Researcher: Which surface of the target does this binder cover? The target is a glycosyl hydrolase family protein from Corallococcus, possibly one domain of it, and the binder is a 77-residue minibinder.
Target sequence: MNKYLHTENGVHMVAALTPKIPGANASGGLPAGRYAVRFRADAVPGYKVAWLLWPDSEVWPRDGEIDFPEGDLNGTISGFMHRQNGTSGGDQDAASSSARFTSWHTAIIEWSPGRCRFILDGTVILDKTSRVPNTSMHWVIQTETDLSGTPPSNSAAGNVQIDWVAVWVPK
Starting binder: GKYKLILPIFNTTNPDGSVDTVTVTISDIDDDEEGELTVTTTDADGNSTTTTQDITKDDFDPEDDDPEDLMKKFDLR

Folding the sequences together gives this model.
Amino acid sequence: MNKYLHTENGVHMVAALTPKIPGANASGGLPAGRYAVRFRADAVPGYKVAWLLWPDSEVWPRDGEIDFPEGDLNGTISGFMHRQNGTSGGDQDAASSSARFTSWHTAIIEWSPGRCRFILDGTVILDKTSRVPNTSMHWVIQTETDLSGTPPSNSAAGNVQIDWVAVWVPK
Amino acid sequence: GKYKLILPIFNTTNPDGSVDTVTVTISDIDDDEEGELTVTTTDADGNSTTTTQDITKDDFDPEDDDPEDLMKKFDLR
Repeated sequence: MNKYLHTENGVHMVAALTPKIPGANASGGLPAGRYAVRFRADAVPGYKVAWLLWPDSEVWPRDGEIDFPEGDLNGTISGFMHRQNGTSGGDQDAASSSARFTSWHTAIIEWSPGRCRFILDGTVILDKTSRVPNTSMHWVIQTETDLSGTPPSNSAAGNVQIDWVAVWVPK
Repeated sequence: GKYKLILPIFNTTNPDGSVDTVTVTISDIDDDEEGELTVTTTDADGNSTTTTQDITKDDFDPEDDDPEDLMKKFDLR
């Protein structure tokens, strides 16, 4: 799968996708799961990815959020767990890496109520057991303009590539 | 096992350069029971074919094995 980031008629073109998961609830959510993506992206300044679990309740920050992989495409891969009973966007646990988006990586979210792990290329970079989101969540694969407040150049362009996506659905 | 494996996004390239979308589902595999591997291939025209076969944890363990090993073992690429 290939997502082309570019500017068209002065609009910065981005994408969002929620994979269809057999056995998910009516919102597309699960109460727990393991979510893996194999990916790379061009280092496109002014753009980022955020591949995340979003609460089916739509109540943020209270019901948290789980973001991995996330980061500016011209930077390194990070992850964030926004905590259950969250009070702000900064009420989160964060993990960083030295890995750039320009190489192929496998990122895994392992999540259940009571535990959340981020695994990058077989290395655990986050392992939390406190204030883990504990309501049903659905998976969103999105690209966006970054959070710098400076728009991307209209000439900035490149691709986000997904080789495969895998989901382990609880029985 | 605790989980059912699903690959909702997976593409394969044919010898002629066309791209098929492949969806893989593995049903529950308990330690001593057979599970079912279901593969649905959708071509660029939207035509789909589905195959099923029996699978055990000796073939692939959804809880411990890497999805790339599944793709290699069953020639899904």

Modeller: Mostly one strand near the target's C-terminal end, Ile162 to Pro170, with Met1, Arg38, Lys171 and the loop at Ile21 and Pro22 around it. The binder's first strand lies along it: the backbones of binder Lys2, Lys4, Ile6 and Ile9 hydrogen-bond with those of target Lys171, Val169, Val167 and Val165. Between those links, binder Leu5 packs on target Trp168 and binder Leu7 on target Ala166. The binder's helix adds Pro67 and Met71, which pack on target Trp164, and Glu68, which pairs with target Arg38. Near the binder's end, Arg77 forms a salt bridge with target Asp163. All of this, the binding effects included, is calculated; none of it has been measured. This starting design is the first parent.

Researcher: I am working through a panel of designs: does Leu7Val + Glu63Arg + Arg77Met make the binder stick better to the target?

Modeller: No, it makes predicted binding much worse, so the parent stays. In the parent, Leu7 packs on target Ala166, the backbone of Glu63 hydrogen-bonds to target Arg34, and Arg77 pairs with target Asp163. The variant gives no reliable pose, so its new contacts can't be read. Methionine has no charge to offer Asp163, which may contribute, but the three mutations can't be separated.

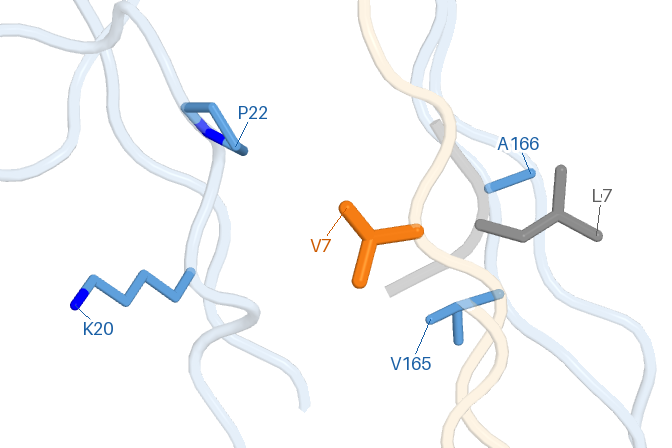
Leu7Val in close-up, with the old side chain gray, the new one orange and the target's residues, including Pro22, Val165 and Ala166, blue. In every panel, a dashed line is a polar contact in that particular model; the text counts only contacts that most of the models share.

Researcher: Would one anticipate the Leu7Phe + Asp30Gly + Glu68Arg + Arg77Lys variant to bind the target less well than the parent?

Modeller: Yes, much weaker binding is predicted, and the parent is kept. Leu7 packs on target Ala166, Asp30 only grazes target Lys171, Glu68 pairs with target Arg38, and Arg77 with target Asp163. Again the model settles on no dependable pose. Glu68Arg would set positive charge against the positive Arg38, a plausible part of the loss, though the other three mutations could share it.

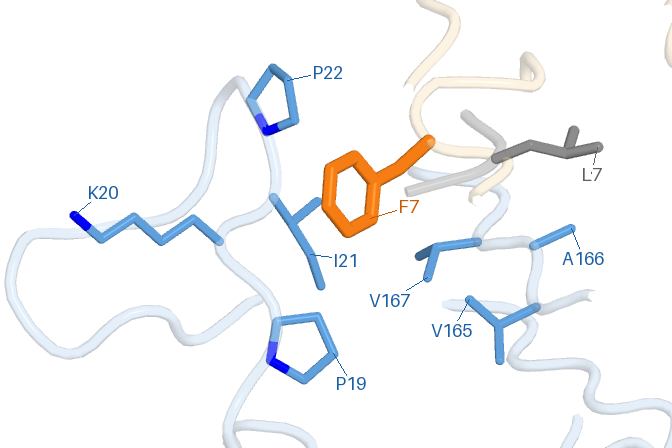
Leu7Phe in close-up, with target Pro22, Val165, Ala166 and Val167 among the residues drawn.

Researcher: What happens to binding in the Met71Ser variant?

Modeller: It likely goes down, by a plain margin in the predictions, and the parent stands. Met71 sits on the binder's helix and packs on target Trp164. The pose with serine is too uncertain to read, but this is a single mutation, so the loss belongs to it. Serine is small and polar, and probably covers the tryptophan poorly.

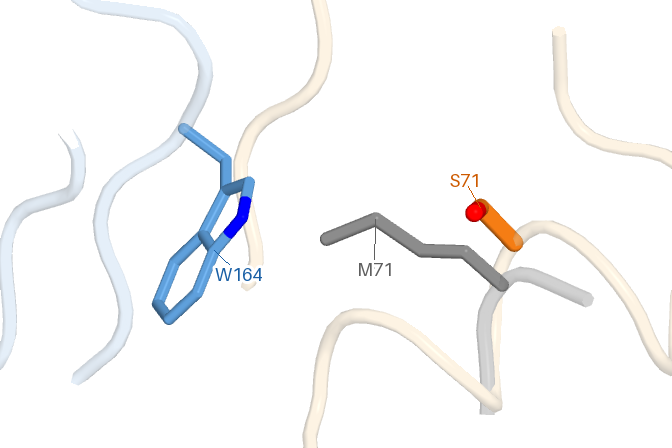
Met71Ser in close-up, beside target Trp164.

Researcher: Is the Lys4Gln + Ile9Trp + Pro67Arg variant a poorer binder of the target than the parent?

Modeller: Yes, a far poorer binder by prediction, so it is not carried forward. In the parent, Lys4 contributes a backbone hydrogen bond with target Val169. Ile9 packs among target Met1, Leu17, Pro19 and Val165, and Pro67 packs on target Trp164, Ala166 and Trp168. No trustworthy pose comes back for the variant. Placing a charged arginine among those nonpolar neighbours of Pro67 may be costly, but the bulk of Trp9 could matter as much.

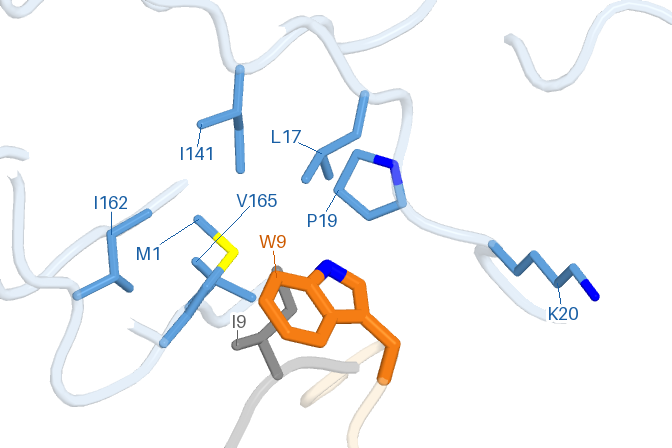
Ile9Trp in close-up, with target Met1, Leu17, Pro19 and Val165 among the residues drawn.

Researcher: Does Asn11Asp hurt the binder's binding?

Modeller: No, predicted binding is essentially unchanged, and the parent stays. Asn11, at the far end of the first strand, only brushes target Met1 and Asp163. Aspartate's side chain gains a hydrogen bond to the backbone of Met1 and packs on that residue. The contacts don't show why this gain brings no benefit; perhaps a contact at the rim counts for little.

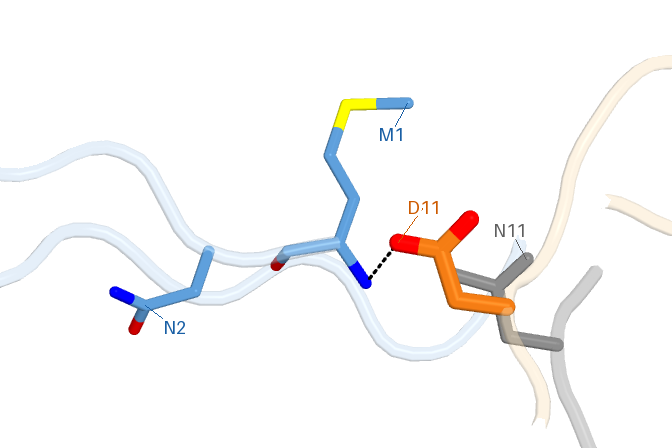
Asn11Asp in close-up, with target Met1 and Asn2.

Researcher: Does Leu7Pro + Ile9Met + Arg77Leu make the binder stick better to the target?

Modeller: No, it makes predicted binding much worse; the parent is unchanged. The parent has Leu7 on target Ala166, Ile9 packed around target Val165 and hydrogen-bonded to it through the backbone, and Arg77 paired with target Asp163. The variant's pose is not reliable. Proline lacks the backbone N–H that strands use for pairing, so Leu7Pro may disturb the binder's strand, but the other two mutations are not cleared.

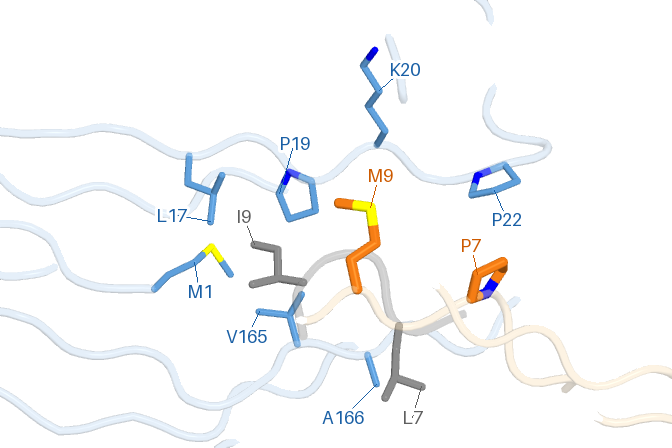
Leu7Pro and Ile9Met in close-up, with target Met1, Pro22, Val165 and Ala166 among the residues drawn.

Researcher: Would one anticipate the Leu5Phe variant to bind the target less well than the parent?

Modeller: No; one would anticipate much better binding, and this variant becomes the parent. Leu5 packs on target Trp168. Phe5 instead packs on target Pro22 and Val169, with a backbone hydrogen bond to Val169. Nearby, Lys4 now packs on target Lys171, Ile6 on Trp168 and Leu7 on Ile21, while Ile6 loses its backbone link with Val167. The larger aromatic ring probably covers more of this greasy surface, and the gain is the mutation's own.

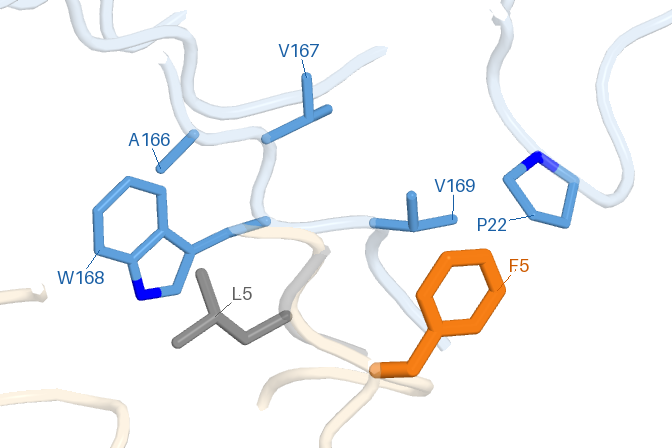
Leu5Phe in close-up, with target Pro22, Ala166, Val167, Trp168 and Val169.

Researcher: What happens to binding in the Lys2Asp + Phe5Met + Ile9Leu + Pro67Ile variant?

Modeller: It likely goes down sharply, so the parent stays. Lys2 has a backbone hydrogen bond with target Lys171, Phe5 packs on target Pro22 and Val169, Ile9 on Val165, and Pro67 on Trp164, Ala166 and Trp168. No pose can be trusted for the variant. Phe5Met removes the aromatic ring that has just helped, which may explain part of the drop; how much falls to the other three is open.

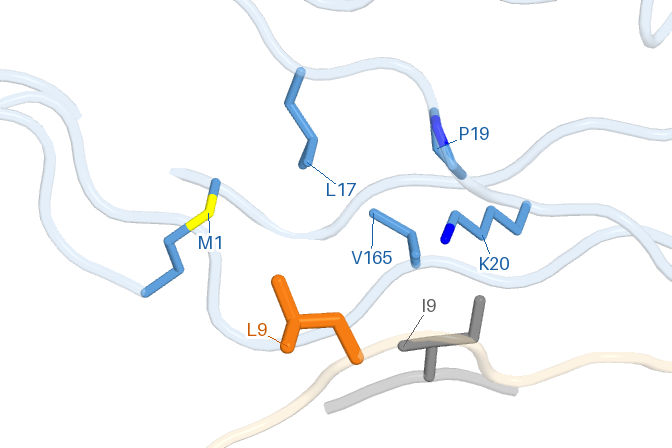
Ile9Leu in close-up, with target Met1, Leu17, Pro19 and Val165 among the residues drawn.

Researcher: Is the Lys4Met + Pro8Glu + Asp20Thr + Thr41Ile variant a poorer binder of the target than the parent?

Modeller: No, it is predicted to be a better binder, and it becomes the parent. Lys4 packs on target Val169 and Lys171; Met4 packs on Pro22 and Val169 and keeps the backbone hydrogen bond with Val169. Pro8 hardly meets the target, whereas Glu8 gains a backbone hydrogen bond with Val165. Positions 20 and 41 have no steady target contact before or after. The whole pose shifts, and Phe5 now packs on Ala166 and Trp168. An uncharged side chain at position 4 plausibly suits Pro22 and Val169, but the gain belongs to the set.

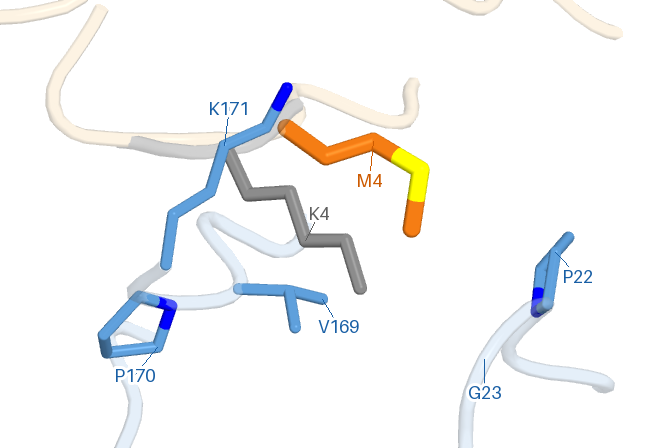
Lys4Met in close-up, with target Pro22, Val169 and Lys171 among the residues drawn.

Researcher: Does Thr25Ile + Ile26Val + Ser27Asp hurt the binder's binding?

Modeller: No, it is predicted to help, and this variant is the new parent. None of the three original residues has a steady contact with the target. Afterwards Ile25 just reaches target Pro22, Val26 still touches nothing, and Asp27 forms a salt bridge with target Lys171. That pairing of opposite charges is the likeliest source of the gain, though the mutations were not tested apart.

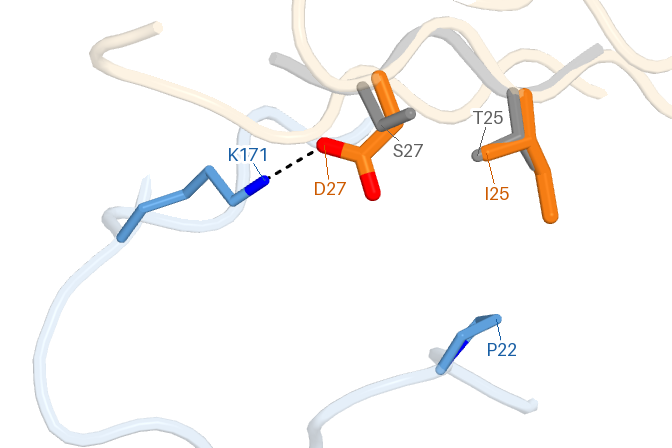
Thr25Ile and Ser27Asp in close-up, with target Pro22 and Lys171.

Researcher: Does Arg77Val make the binder stick better to the target?

Modeller: No, predicted binding stays roughly where it was, so the parent is kept. Arg77 pairs with target Asp163; Val77 has no steady contact, and Ile6 also stops packing on target Pro22. Losing a salt bridge at so little cost suggests this one, near the end of the binder's chain, contributes little. It also makes Arg77 a weaker suspect in the earlier combinations that replaced it.

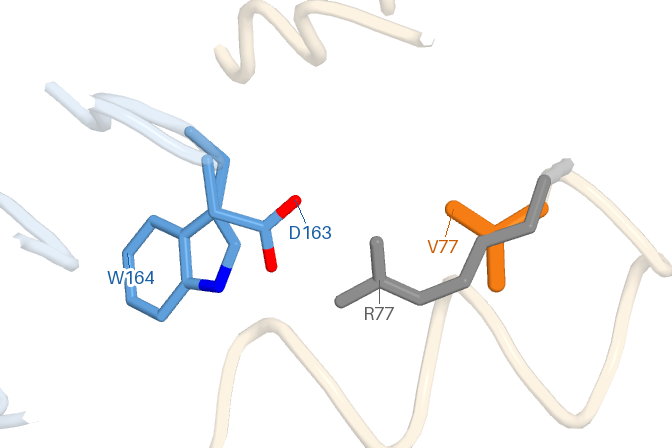
Arg77Val in close-up, with target Asp163 and Trp164.

Researcher: Would one anticipate the Pro67Tyr variant to bind the target less well than the parent?

Modeller: Yes, much weaker binding is predicted, and the parent stays. Pro67 packs on both target Trp164 and Trp168; Tyr67 keeps only Trp164. Its neighbour Glu68 also loses its salt bridge with target Arg38 and its packing on Trp164. Tyrosine is far bulkier than proline and probably unsettles the helix's contacts here. With one mutation, the loss is its own.

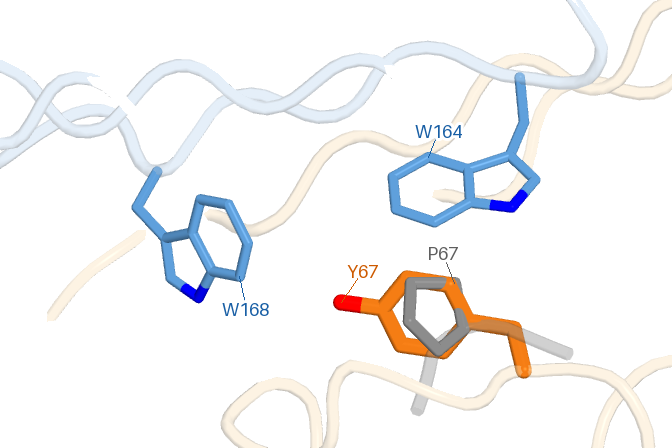
Pro67Tyr in close-up, the old binder laid onto the new pose, with target Trp164 and Trp168.

Researcher: What happens to binding in the Phe5Lys + Asp28Phe + Glu68Tyr + Arg77Ala variant?

Modeller: It likely goes down by a large margin, leaving the parent in place. Phe5 packs on target Ala166 and Trp168, but Lys5 merely skims Val167 and Trp168. Asp28 gives up a salt bridge with target Lys171, and Phe28 hardly meets that residue. Tyr68 still packs on Trp164 but loses the pairing with Arg38, and Ala77 touches nothing steadily. Lost greasy packing and lost charge pairs both fit the result; their shares can't be told apart.

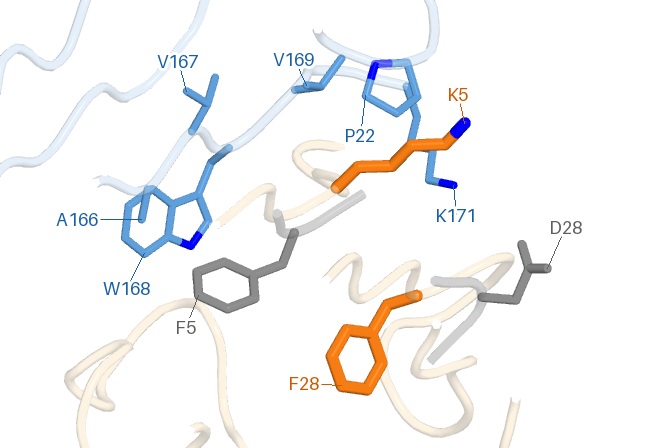
Phe5Lys and Asp28Phe in close-up, with target Ala166, Trp168 and Lys171 among the residues drawn.

Researcher: Is the Tyr3Trp variant a poorer binder of the target than the parent?

Modeller: No, it is predicted to be an equivalent binder, so the parent stays. Tyr3 packs on target Trp168 and Pro170; Trp3 does the same and adds Val169. One large aromatic replaces another, and the existing ring probably already does most of the work.

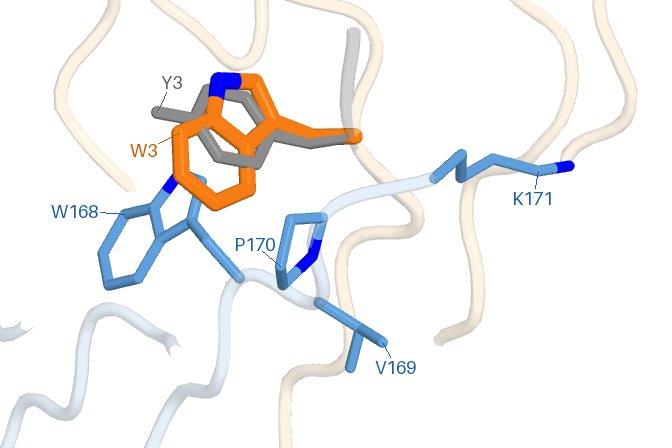
Tyr3Trp in close-up, with target Trp168, Val169, Pro170 and Lys171.

Researcher: Does Tyr3Gly + Leu7Thr + Phe10Arg + Asp28Glu hurt the binder's binding?

Modeller: Yes, it is predicted to hurt binding badly, and the parent is kept. Tyr3 loses its packing on target Trp168 and Pro170, and Leu7 its packing on Trp164. Phe10 packs on target Met1, Ile162, Trp164 and Val165 and has a backbone hydrogen bond with Asp163; Arg10 barely reaches Met1 and Asp163. Glu28 no longer pairs with target Lys171. Stripping out three nonpolar or aromatic side chains probably does much of the damage, with no way to rank them.

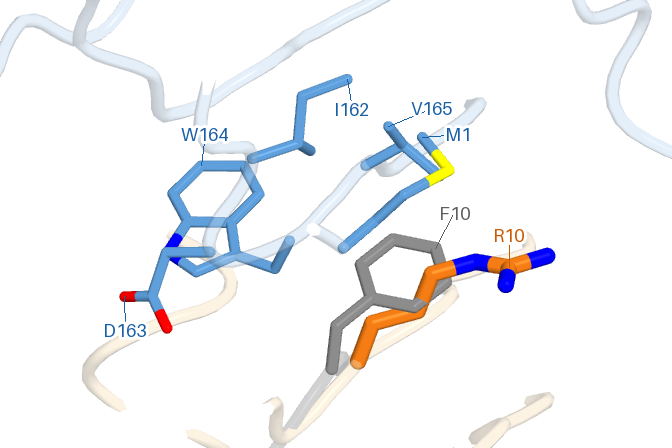
Phe10Arg in close-up, with target Met1, Ile162, Asp163, Trp164 and Val165.

Researcher: Does Phe5Glu + Glu8Asp + Asp27Glu make the binder stick better to the target?

Modeller: No, it makes predicted binding much worse, and the parent remains. Phe5 gives up target Ala166 and Trp168; Glu5 packs on Val169 and hydrogen-bonds to it through the backbone. Asp8 loses the backbone hydrogen bond with Val165, and Glu27 loses the salt bridge with target Lys171. A charged side chain at position 5 probably suits this nonpolar patch badly, but the other two losses may count too.

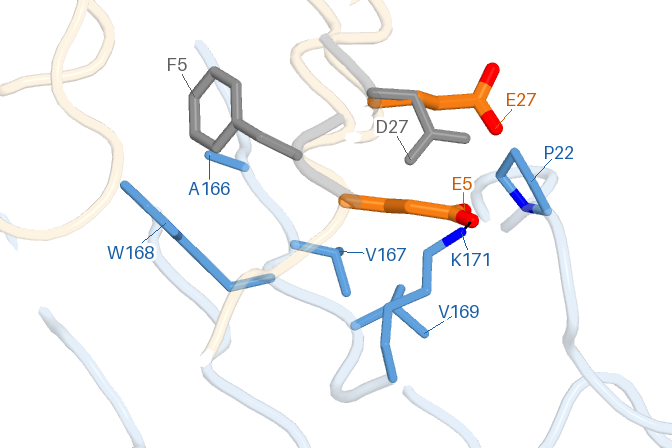
Phe5Glu and Asp27Glu in close-up, with target Ala166, Trp168, Val169 and Lys171 among the residues drawn.

Researcher: Would one anticipate the Ile9Tyr variant to bind the target less well than the parent?

Modeller: No, comparable binding is predicted, so the parent stays. Since the pose shifted, Ile9 only grazes target Asp163 and Trp164. Tyr9 packs on Trp164, and Tyr3 gains Val169, but Ile6 loses Pro22, and Phe10 loses Ile162 and its backbone link with Asp163. The gains and losses plausibly cancel.

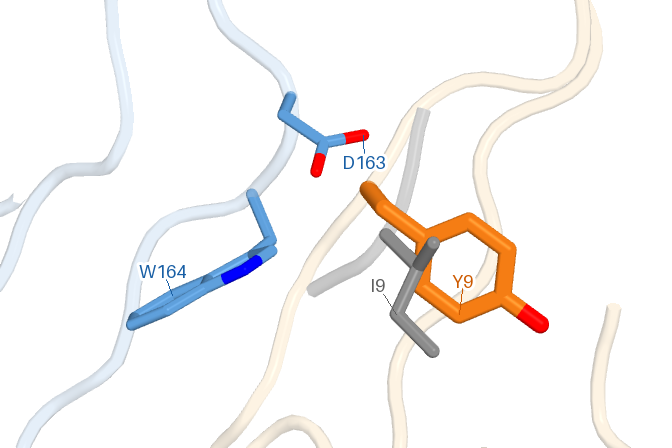
Ile9Tyr in close-up, with target Asp163 and Trp164.

Researcher: Which design stands at the end, and what does it carry?

Modeller: The parent from the Thr25Ile + Ile26Val + Ser27Asp step, which also holds Leu5Phe and Lys4Met + Pro8Glu + Asp20Thr + Thr41Ile. It is predicted to bind far better than the starting design.
Final binder: GKYMFILEIFNTTNPDGSVTTVTVIVDDIDDDEEGELTVTITDADGNSTTTTQDITKDDFDPEDDDPEDLMKKFDLR

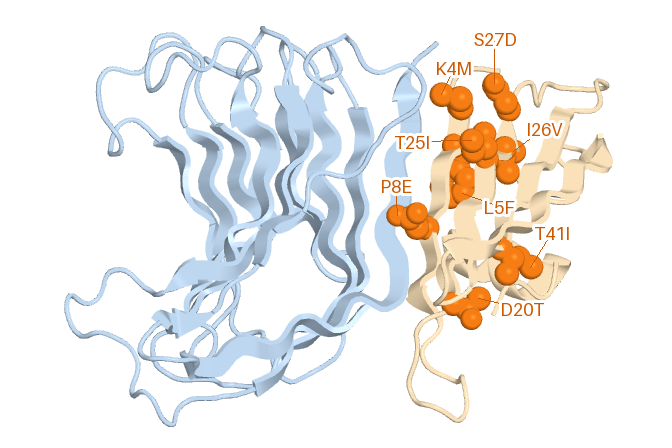
The whole final complex, target pale blue and binder pale orange, with the side chains that differ from the start as orange spheres.

Researcher: What does this target want from a binder?

Modeller: The predictions favor a strand that pairs with target residues 163 to 171 and carries nonpolar side chains. Position 5 is the clearest case: phenylalanine beats leucine on its own, and the variants that put methionine, lysine or glutamate there all fall, though in company. Position 3 accepts tyrosine or tryptophan. Leucine at 7 and phenylalanine at 10 look worth keeping, but they were only replaced alongside other residues. Methionine at 4 arrived in a helpful set.

On the helix, keep Pro67 and Met71 against the target's tryptophans; tyrosine at 67 and serine at 71 each cost binding alone. Glu68 suits target Arg38, though its replacements were never tested singly.

Near target Lys171, acidic residues at 27 and 28 are favored. Aspartate seems preferable to the longer glutamate, but that evidence comes only from combinations.

Some positions are forgiving: Asn11Asp, Ile9Tyr and Arg77Val each change little. So avoid charge in the nonpolar strand contacts and bulk at position 67, and don't count on every new contact or salt bridge to pay.